Target, a bacterial ATP-binding cassette domain-containing protein: MIEAVALAKRFKQFDAVKNVTFHANAGEVFGLLGPNGAGKTTTLRMLATIITPTSGTATVSGYDVRTQKDAVRSRLGILVENAGLYAHSTAREHLRYVGNLHGLDGATLEQHIDHLIDVLDMRDFADRRAQNFSRGMIRKVVMGMALVHDPANVILDEPTQGLDVVSTRTVRSIISRFRAEGRCVVMSTHLMDEVERLCDRIAIVHRGEILEQGTPGELVEKYGADSLESAFVEIVGARALLDEAEREALKANRS

Starting binder, a nanobody of 126 residues: DVQLVESGGGLVQAGGSLRVSCAASGRIDDDYIMGWFRQAPGKEREFVAAIYWGEDFTYYADSVKGRFTISRDSAKNTVYLQMNSLKPEDTAVYYCAAGLLDDSSDYSDPSSYSYWGQGTQVTVSS

Backbone model:
């Protein structure tokens, strides 16, 4: 379970995340949907303990991201940064290296690596050196590295971005498998299609805030929309009108 | 404002080691990312390594993973790059960079960094 309560991050004069509250359960794919720059990546970085929240709280499997970082990290697989691979190492060697960092070794680790190679569709290149791997091949290896310690929770920032059609389908299948295995998944995307295919519940993120959250069906129904895309436009449009009214009120007070 | 001064560059034989340093003047805090970039003659500046100042998360270019280590000393306001198993291909001017984090920051993208040092030359002879 991943939980955020009034989570906020301010970078000097810029409020990247203002007040974000949500939870994601075991066996659930929770999506953060919104445009680039909305605060999705910053939110995920705070949950992943890469940056410290300015205020609010967050827990991963009940462990606090501020005060229990090692416990959080051991229970979390992350794909949040643009990670590269060692060009002279094989995919299998990458998985083994990270497994060793988590204190795993021996035949048990090798069996788990073989399993990951199979479920991540890496059999054709698992023992090739990573030099010149495609973006899709790299993505699969990085996902495997995130899973080698068998985390109950997974955080994915734009997991299909920049992939061709075939690789995108493979990554989607992997995310659906995480749900089926009972893992807690939080992912970000700006693509309504990803949400409709993958997410059980979502939060619509705009300018560092959650405007709405629920199942895609609930949001479509609430706004009387024909699609999630139409609901999204209405939700963001309604907020834009409120923001404009507030700006006009502030101008009147400054005069 | 942040000013960055690199030091520790020089000439080293292939297979050797070298450590470069970057001293920052001005306040570096948990909202910063620090990076090392390098530029060989006739090439564009490329990412080498980065470190999140607050949480001590580190990232490396593929070409240097396992050979280079970025670290920091917050008391001295200094970032280090330990370069081991050096190759002639590592010959370049090494630049220290600092950037304020935001939602669009990418540790490997030079545009995410607002402050740059003057550079220090590292030359690896065969």
């Amino acid at each position: 379970m991943i939980e955020a309560v009034a989570l906020a991050k301010r970078f000097k004069q810029f409020d990247a995340v203002k007040n974000v509250t949500f939870h994601a359960n075991a066996g659930e794919v929770f999506g953060l949907l919104g445009p680039n720059g909305a605060g999705k990546t910053t939110t995920l970085r705070m949950l992943a303990t890469i940056i410290t929240p300015t205020s609010g709280t967050a827990t991963v499997s009940g462990y606090d991201v501020r005060t229990q970082k090692d416990a959080v990290r051991s229970r979390l697989g992350i794909l949040v940064e643009n990670a590269g691979l060692y060009a002279h190492s094989t995919a299998r060697e990458h998985l083994r290296y990270v497994g060793n960092l988590h204190g795993l070794d021996g035949a048990t680790l090798e069996q788990h690596i073989d399993h990951l190679i199979d479920v991540l569709d890496m059999r054709d290149f698992a023992d090739r050196r990573a030099q010149n791997f495609s973006r899709g091949m790299i993505r699969k290896v990085v996902m495997g590295m995130a899973l080698v310690h068998d985390p109950a929770n997974v955080i994915l920032d734009e997991p299909t971005q920049g992939l061709d059609v075939v690789s995108t389908r493979t990554v989607r299948s992997i995310i659906s498998r995480f749900r089926a295995e009972g893992r807690c998944v939080v992912m970000s995307t700006h693509l309504m299609d990803e949400v409709e295919r993958l997410c059980d519940r979502i939060a619509i993120v705009h300018r560092g805030e959650i405007l709405e959250q629920g199942t895609p069906g609930e949001l479509v129904e609430k706004y009387g929309a024909d699609s999630l895309e139409s609901a999204f436009v209405e939700i963001v449009g309604a907020r834009a009108l409120l923001d404009e009214a507030e700006r006009e009120a502030l101008k009147a007070n400054r005069s | 404002d942040v000013q960055l001064v690199e030091s520790g560059g020089g000439l080293v034989q292939a297979g050797g080691s070298l450590r470069v340093s970057c001293a920052a003047s001005g306040r570096i805090d948990d909202d910063y990312i620090m990076g090392w970039f390098r530029q060989a003659p006739g090439k564009e500046r490329e990412f080498v390594a980065a470190i999140y100042w607050g949480e001590d998360f580190t990232y490396y270019a593929d070409s240097v993973k396992g050979r280079f280590t970025i670290s920091r000393d917050s008391a001295k306001n200094t970032v280090y790059l330990q370069m081991n198993s050096l190759k002639p291909e590592d010959t370049a001017v090494y630049y220290c960079a600092a950037g304020l984090l935001d939602d669009s920051s990418d540790y490997s993208d030079p545009s995410s960094y607002s402050y740059w040092g003057q550079g220090t030359q590292v030359t690896v002879s065969s």

The site ran from a strand and loop bearing the target's Lys9, Phe11, Lys12 and Phe14, across the glycine-rich segment from Gly37 to Thr42, to Arg45, Ile50, Ile51, Arg73 and the loop from Glu81 to Tyr86. The nanobody, numbered sequentially here, met it with all three CDR loops and part of its framework. All structures, and all verdicts on whether binding rose, fell or held, came from computation rather than experiment.

## Mutant 1: D103Y

D103Y was predicted to impair binding severely. In CDR3, Asp103 had nestled against the target's Gly37 and Gly39, hydrogen bonding to the backbone of Gly39, Thr41 and Thr42 and to the Thr42 side chain. Such a cradle of backbone amides suits a compact anion. Tyrosine, bulky and neutral, probably could not fit it, and the mutant had no reliable pose.

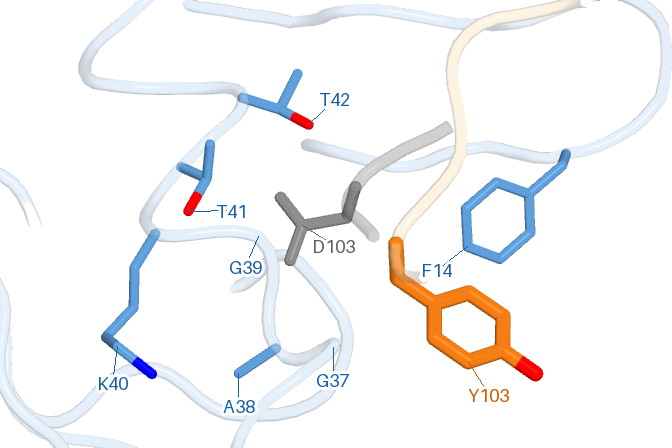
D103Y is laid onto the earlier pose beside target residues Gly37 to Thr42, with the old side chain gray, the new one orange and the target blue. Here and below, any dashes link polar atoms that lie close in one sampled model; some don't hold up in repeat predictions, and the text doesn't count them.

## Mutant 2: F57N

With F57N, predicted affinity fell sharply. The ring of Phe57, in CDR2, had rested against the target's Thr49, Ile50 and Arg73. No dependable arrangement emerged with asparagine, which is presumably too small and polar to cover that surface.

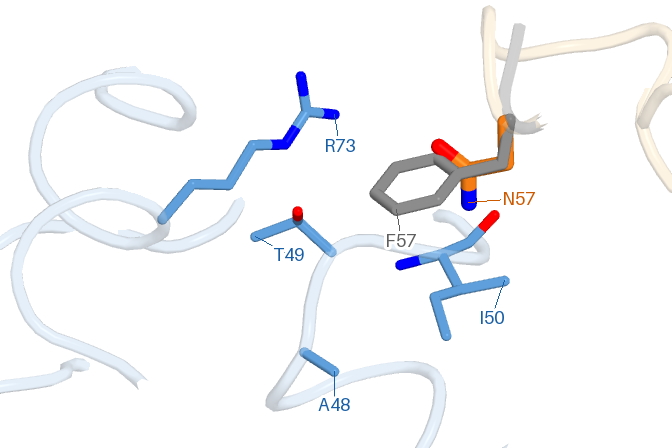
F57N is laid onto the earlier pose near target Thr49, Ile50 and Arg73.

## Mutant 3: S105A

S105A was predicted to destabilize the complex. Ser105 of CDR3 had bonded to the target's Arg45 through its backbone, which alanine also offers, so that contact did not explain why the pose became uncertain. The serine hydroxyl may have helped to shape the loop.

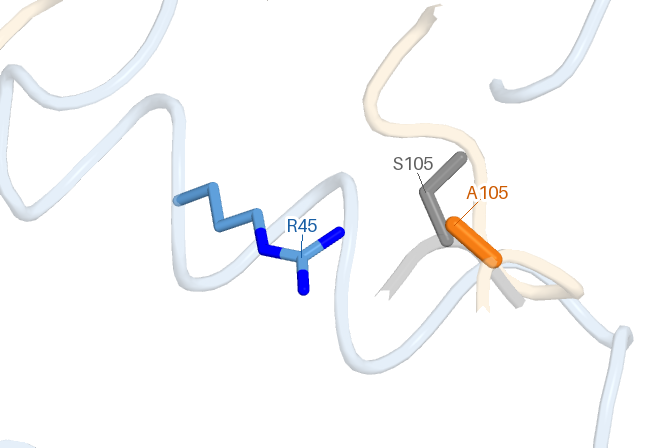
S105A is shown with target Arg45.

## Mutant 4: Y32L, F57Y and D106S

When Y32L, F57Y and D106S were combined, the modelled interface deteriorated. The binder's Tyr32 (CDR1) had only grazed the target's Lys12, and its Asp106 (CDR3) had only grazed Asn82, while Phe57 had occupied the patch around target Ile50. The mutant could not be placed with confidence, and the loss could not be assigned to any one substitution.

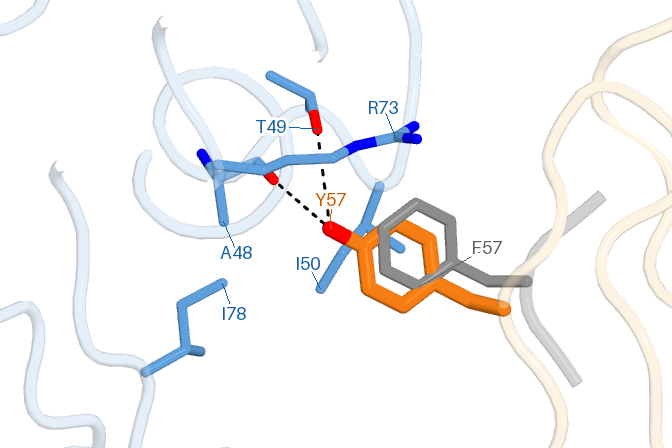
F57Y is shown among target Thr49, Ile50, Arg73 and Ile78.

## Mutant 5: Y52R

Y52R was predicted to be highly damaging. Tyr52 of CDR2 had hydrogen bonded to the target's Arg45 and Glu81 and lain against Ile50, Ile51 and Glu81. Arginine might have paired with the glutamate, but no credible pose resulted. A positive charge was probably unwelcome beside target Arg45 and the isoleucines.

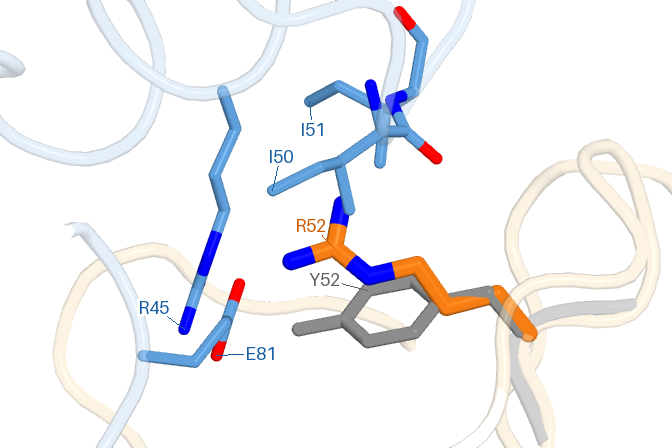
Y52R is laid onto the earlier pose near target Arg45, Ile50, Ile51 and Glu81.

## Mutant 6: D31K, F57T and D102R

Together, D31K, F57T and D102R were predicted to impair binding greatly. Asp31 of CDR1 had formed a salt bridge with the target's Lys9 and touched Phe11, Asp102 of CDR3 had leaned on target Phe14, and Phe57 had covered target Ile50. The mutant found no settled position. Adding positive charge near a lysine-bearing surface and removing the aromatic ring were both plausible causes, but they were not separated.

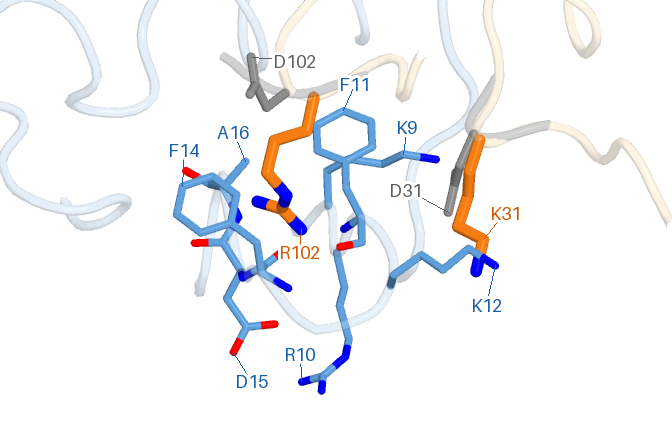
D102R and D31K are laid onto the earlier pose near target Lys9, Phe11, Lys12 and Phe14.

## Mutant 7: D31S

D31S was predicted to improve binding. Serine gave up the salt bridge to the target's Lys9 but stayed against Phe11, and added packing on Lys12 and a hydrogen bond to its backbone. The binder's neighboring Asp29 and Asp30 now paired with target Lys12 and Lys9, respectively, and its Asp103 gained a bond to the backbone of target Ala38. A small neutral residue may have let this acidic loop settle more comfortably. The mutant became the best design so far.

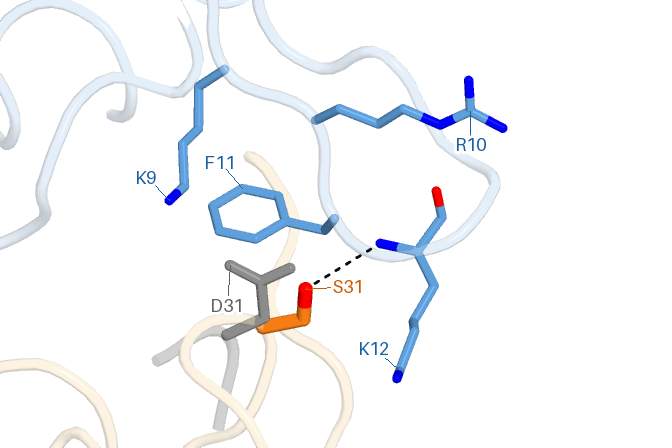
D31S is shown with target Lys9, Phe11 and Lys12.

## Mutant 8: D102N

Predicted affinity rose when D102N was added, and the substitution was kept. Asparagine lay against the target's Phe14 just as aspartate had. Elsewhere, the binder's Asp62 picked up packing on target Leu85, while Ser31 lost its hold on target Lys12. These shifts did not clearly account for the gain, but a neutral amide is likely to cost less than a carboxylate to shield from water beside an aromatic ring.

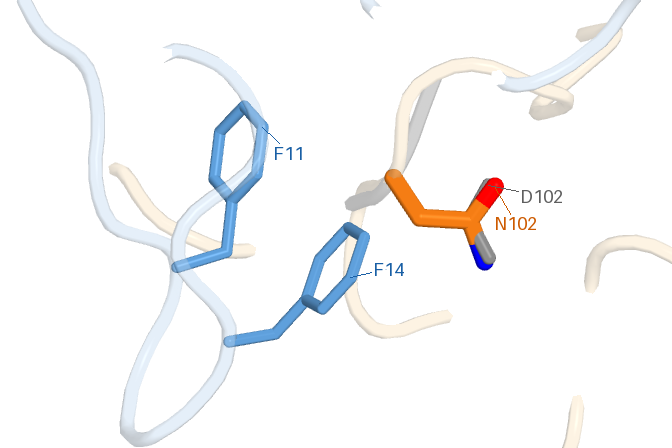
D102N is shown with target Phe11 and Phe14.

## Mutant 9: L101A

L101A was predicted to destabilize the complex markedly. Leu101 of CDR3 had pressed against the target's Phe11, a natural pairing of nonpolar surfaces. Alanine was probably too short to reach the ring, and the mutant lacked a well-defined pose.

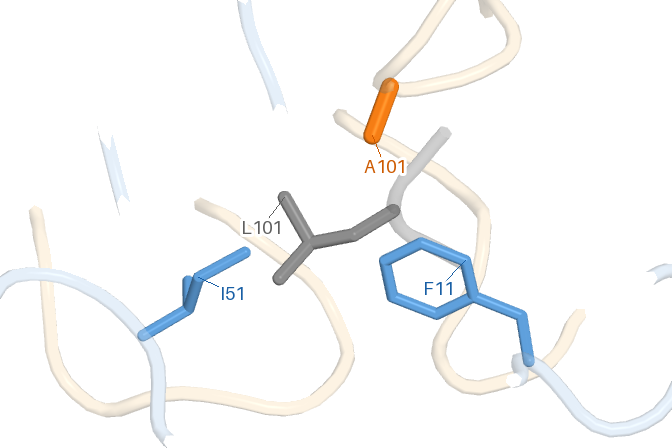
L101A is shown with target Phe11 and Ile51.

## Mutant 10: F57Y

On its own, F57Y was predicted to be tolerated, ranking about level with the best design so far. Tyrosine met the same target residues as phenylalanine, Thr49, Ile50 and Arg73, and the binder's Ser31 recovered its bond to the backbone of target Lys12. The ring thus appeared to be what mattered, with the hydroxyl adding little. Phe57 was retained.

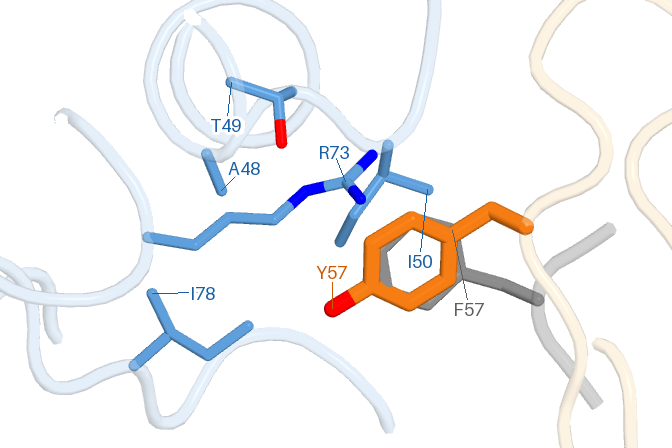
F57Y is shown near target Thr49, Ile50, Arg73 and Ile78.

## Mutant 11: S108A

With S108A, the modelled interface deteriorated badly. Ser108 of CDR3 had made no persistent contact with the target, so the contacts offered no explanation for the loss of a reliable pose. Its hydroxyl may have supported the conformation of the loop.

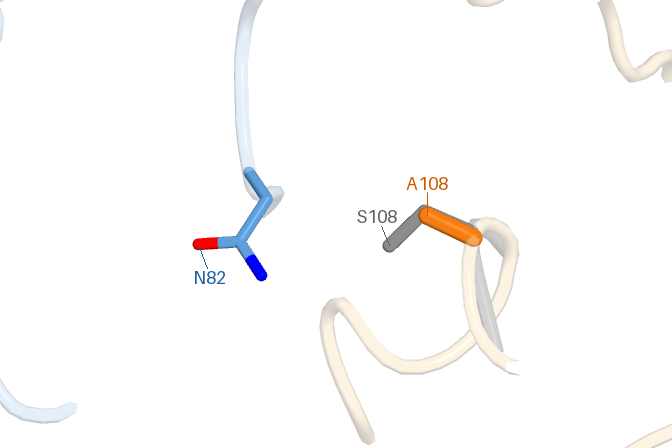
S108A is laid onto the earlier pose near target Asn82.

## Mutant 12: Y52L, F57Y and S108A

The combination of Y52L, F57Y and S108A was predicted to be very damaging. Leucine removed the hydroxyl with which Tyr52 had bonded to the target's Arg45 and Glu81, while tyrosine preserved a ring at binder position 57. No trustworthy pose was obtained. Since S108A alone had caused a large predicted loss, it could have sufficed here, and the result said little about Leu52.

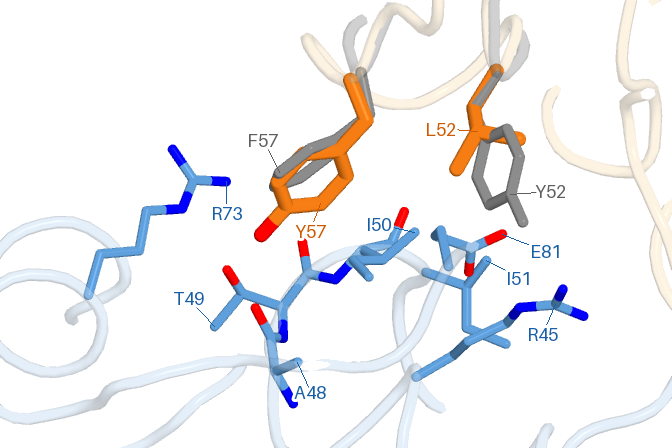
Y52L and F57Y are laid onto the earlier pose near target Arg45, Ile50, Arg73 and Glu81.

## Mutant 13: Y52L, Y59L and S105T

Y52L, Y59L and S105T were jointly predicted to be advantageous, and all were carried forward. Leu52 kept only the packing on the target's Ile50, giving up the tyrosine's hydrogen bonds and its contact with Ile51. Leu59, also in CDR2, touched target Glu81 as Tyr59 had and reached Ala83 as well. Thr105 preserved both a hydroxyl and the backbone bond to target Arg45.

The pose shifted. The binder's Phe47 came against target Ala83, and Ser31 again bonded to the backbone of target Lys12. Binder Glu55 lost its packing on target Ile50 and Lys69 and took over the salt bridge to Lys9 from Asp30. Smaller side chains in CDR2 may have allowed this reseating, although no single substitution could be credited.

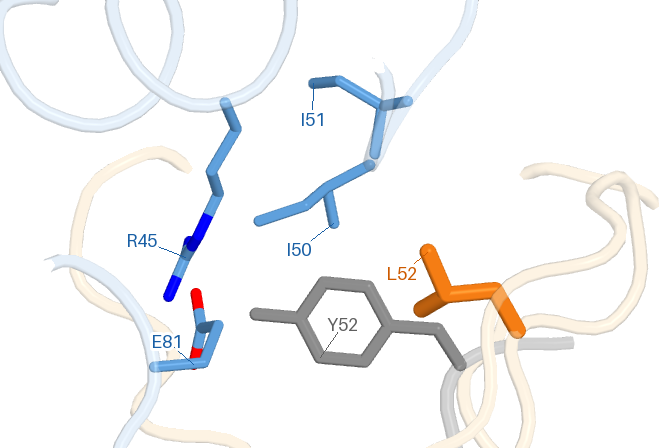
Y52L is shown with target Arg45, Ile50, Ile51 and Glu81.

## Mutant 14: Y32D

Y32D lowered predicted affinity steeply. In the best design so far, Tyr32 lay against the target's Lys12. Aspartate offered a complementary charge, yet the mutant had no convincing pose. The broad ring probably supported the lysine side chain, or CDR1 itself, in a way that another acid in an already acidic loop could not.

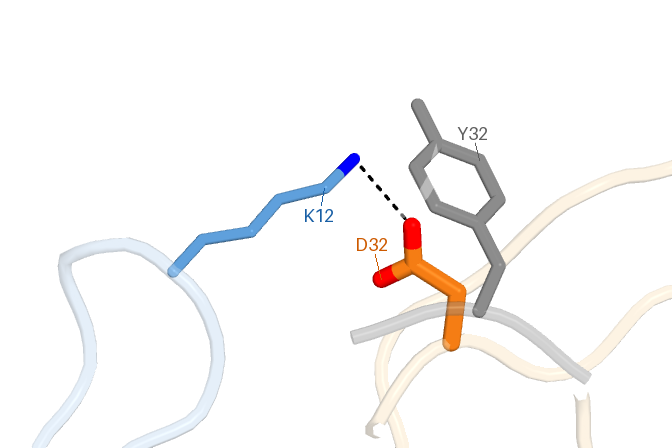
Y32D is shown with target Lys12.

## Mutant 15: D29P, S31H and L59V

D29P, S31H and L59V together were predicted to impair binding severely. Proline removed the salt bridge from Asp29 to the target's Lys12, histidine added bulk where Ser31 had fitted against target Phe11 and Lys12, and valine shortened the side chain that had reached target Glu81 and Ala83. Any of these might explain why the binder could no longer be placed reliably.

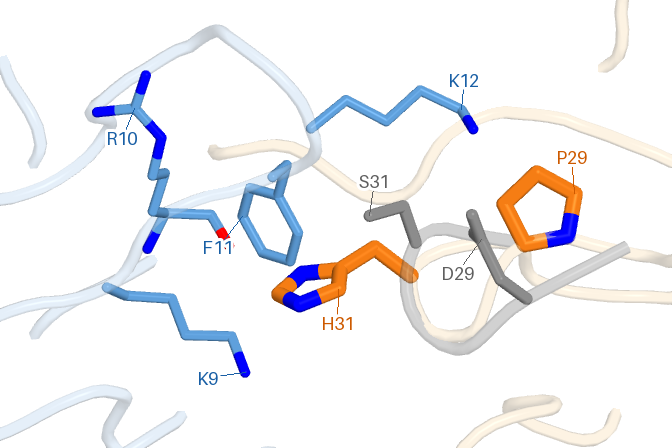
S31H and D29P are laid onto the earlier pose near target Lys9, Phe11 and Lys12.

## The resulting design

Mutant 13 was the best overall. It carried D31S, Y52L, Y59L, D102N and S105T, had a confidently modelled interface, and was predicted to bind far better than the starting nanobody.

Final sequence: DVQLVESGGGLVQAGGSLRVSCAASGRIDDSYIMGWFRQAPGKEREFVAAILWGEDFTLYADSVKGRFTISRDSAKNTVYLQMNSLKPEDTAVYYCAAGLLNDSTDYSDPSSYSYWGQGTQVTVSS

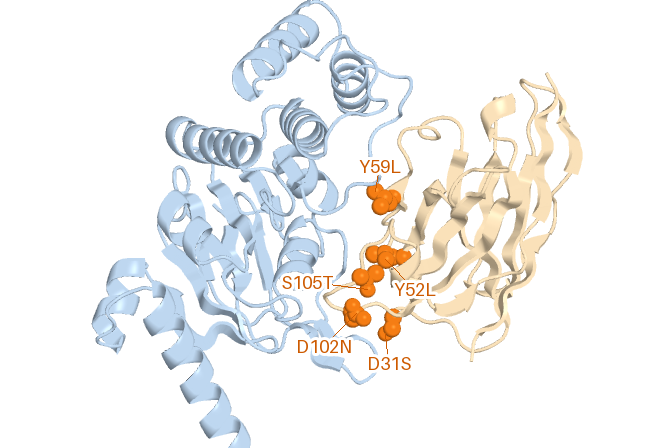
The whole final complex is shown with the target pale blue, the binder pale orange and the side chains that differ from the start as orange spheres.

## What the target favored

In CDR3, the predictions favored a compact acid at position 103 for the target's Gly37 to Thr42 cradle, a sizeable nonpolar side chain at 101 for Phe11, and a neutral amide at 102 for Phe14. Hydroxyl-bearing residues were preferred to alanine at binder positions 105 and 108, possibly for the sake of loop shape.

In CDR1, they favored small, neutral Ser31 and aromatic Tyr32 against the target's Lys12, which also paired with binder Asp29. In CDR2, they favored an aromatic ring at 57 and an uncharged residue at 52 over target Ile50. Leucines at 52 and 59 were advantageous as part of a set with Thr105, and the binder's Glu55 and Asp56 complemented target Lys9 and Arg73.

The predictions argued against bulk at binder position 103, positive charge at 52, an acid at 32, a small polar residue at 57, and trimming 101, 105 or 108 to alanine.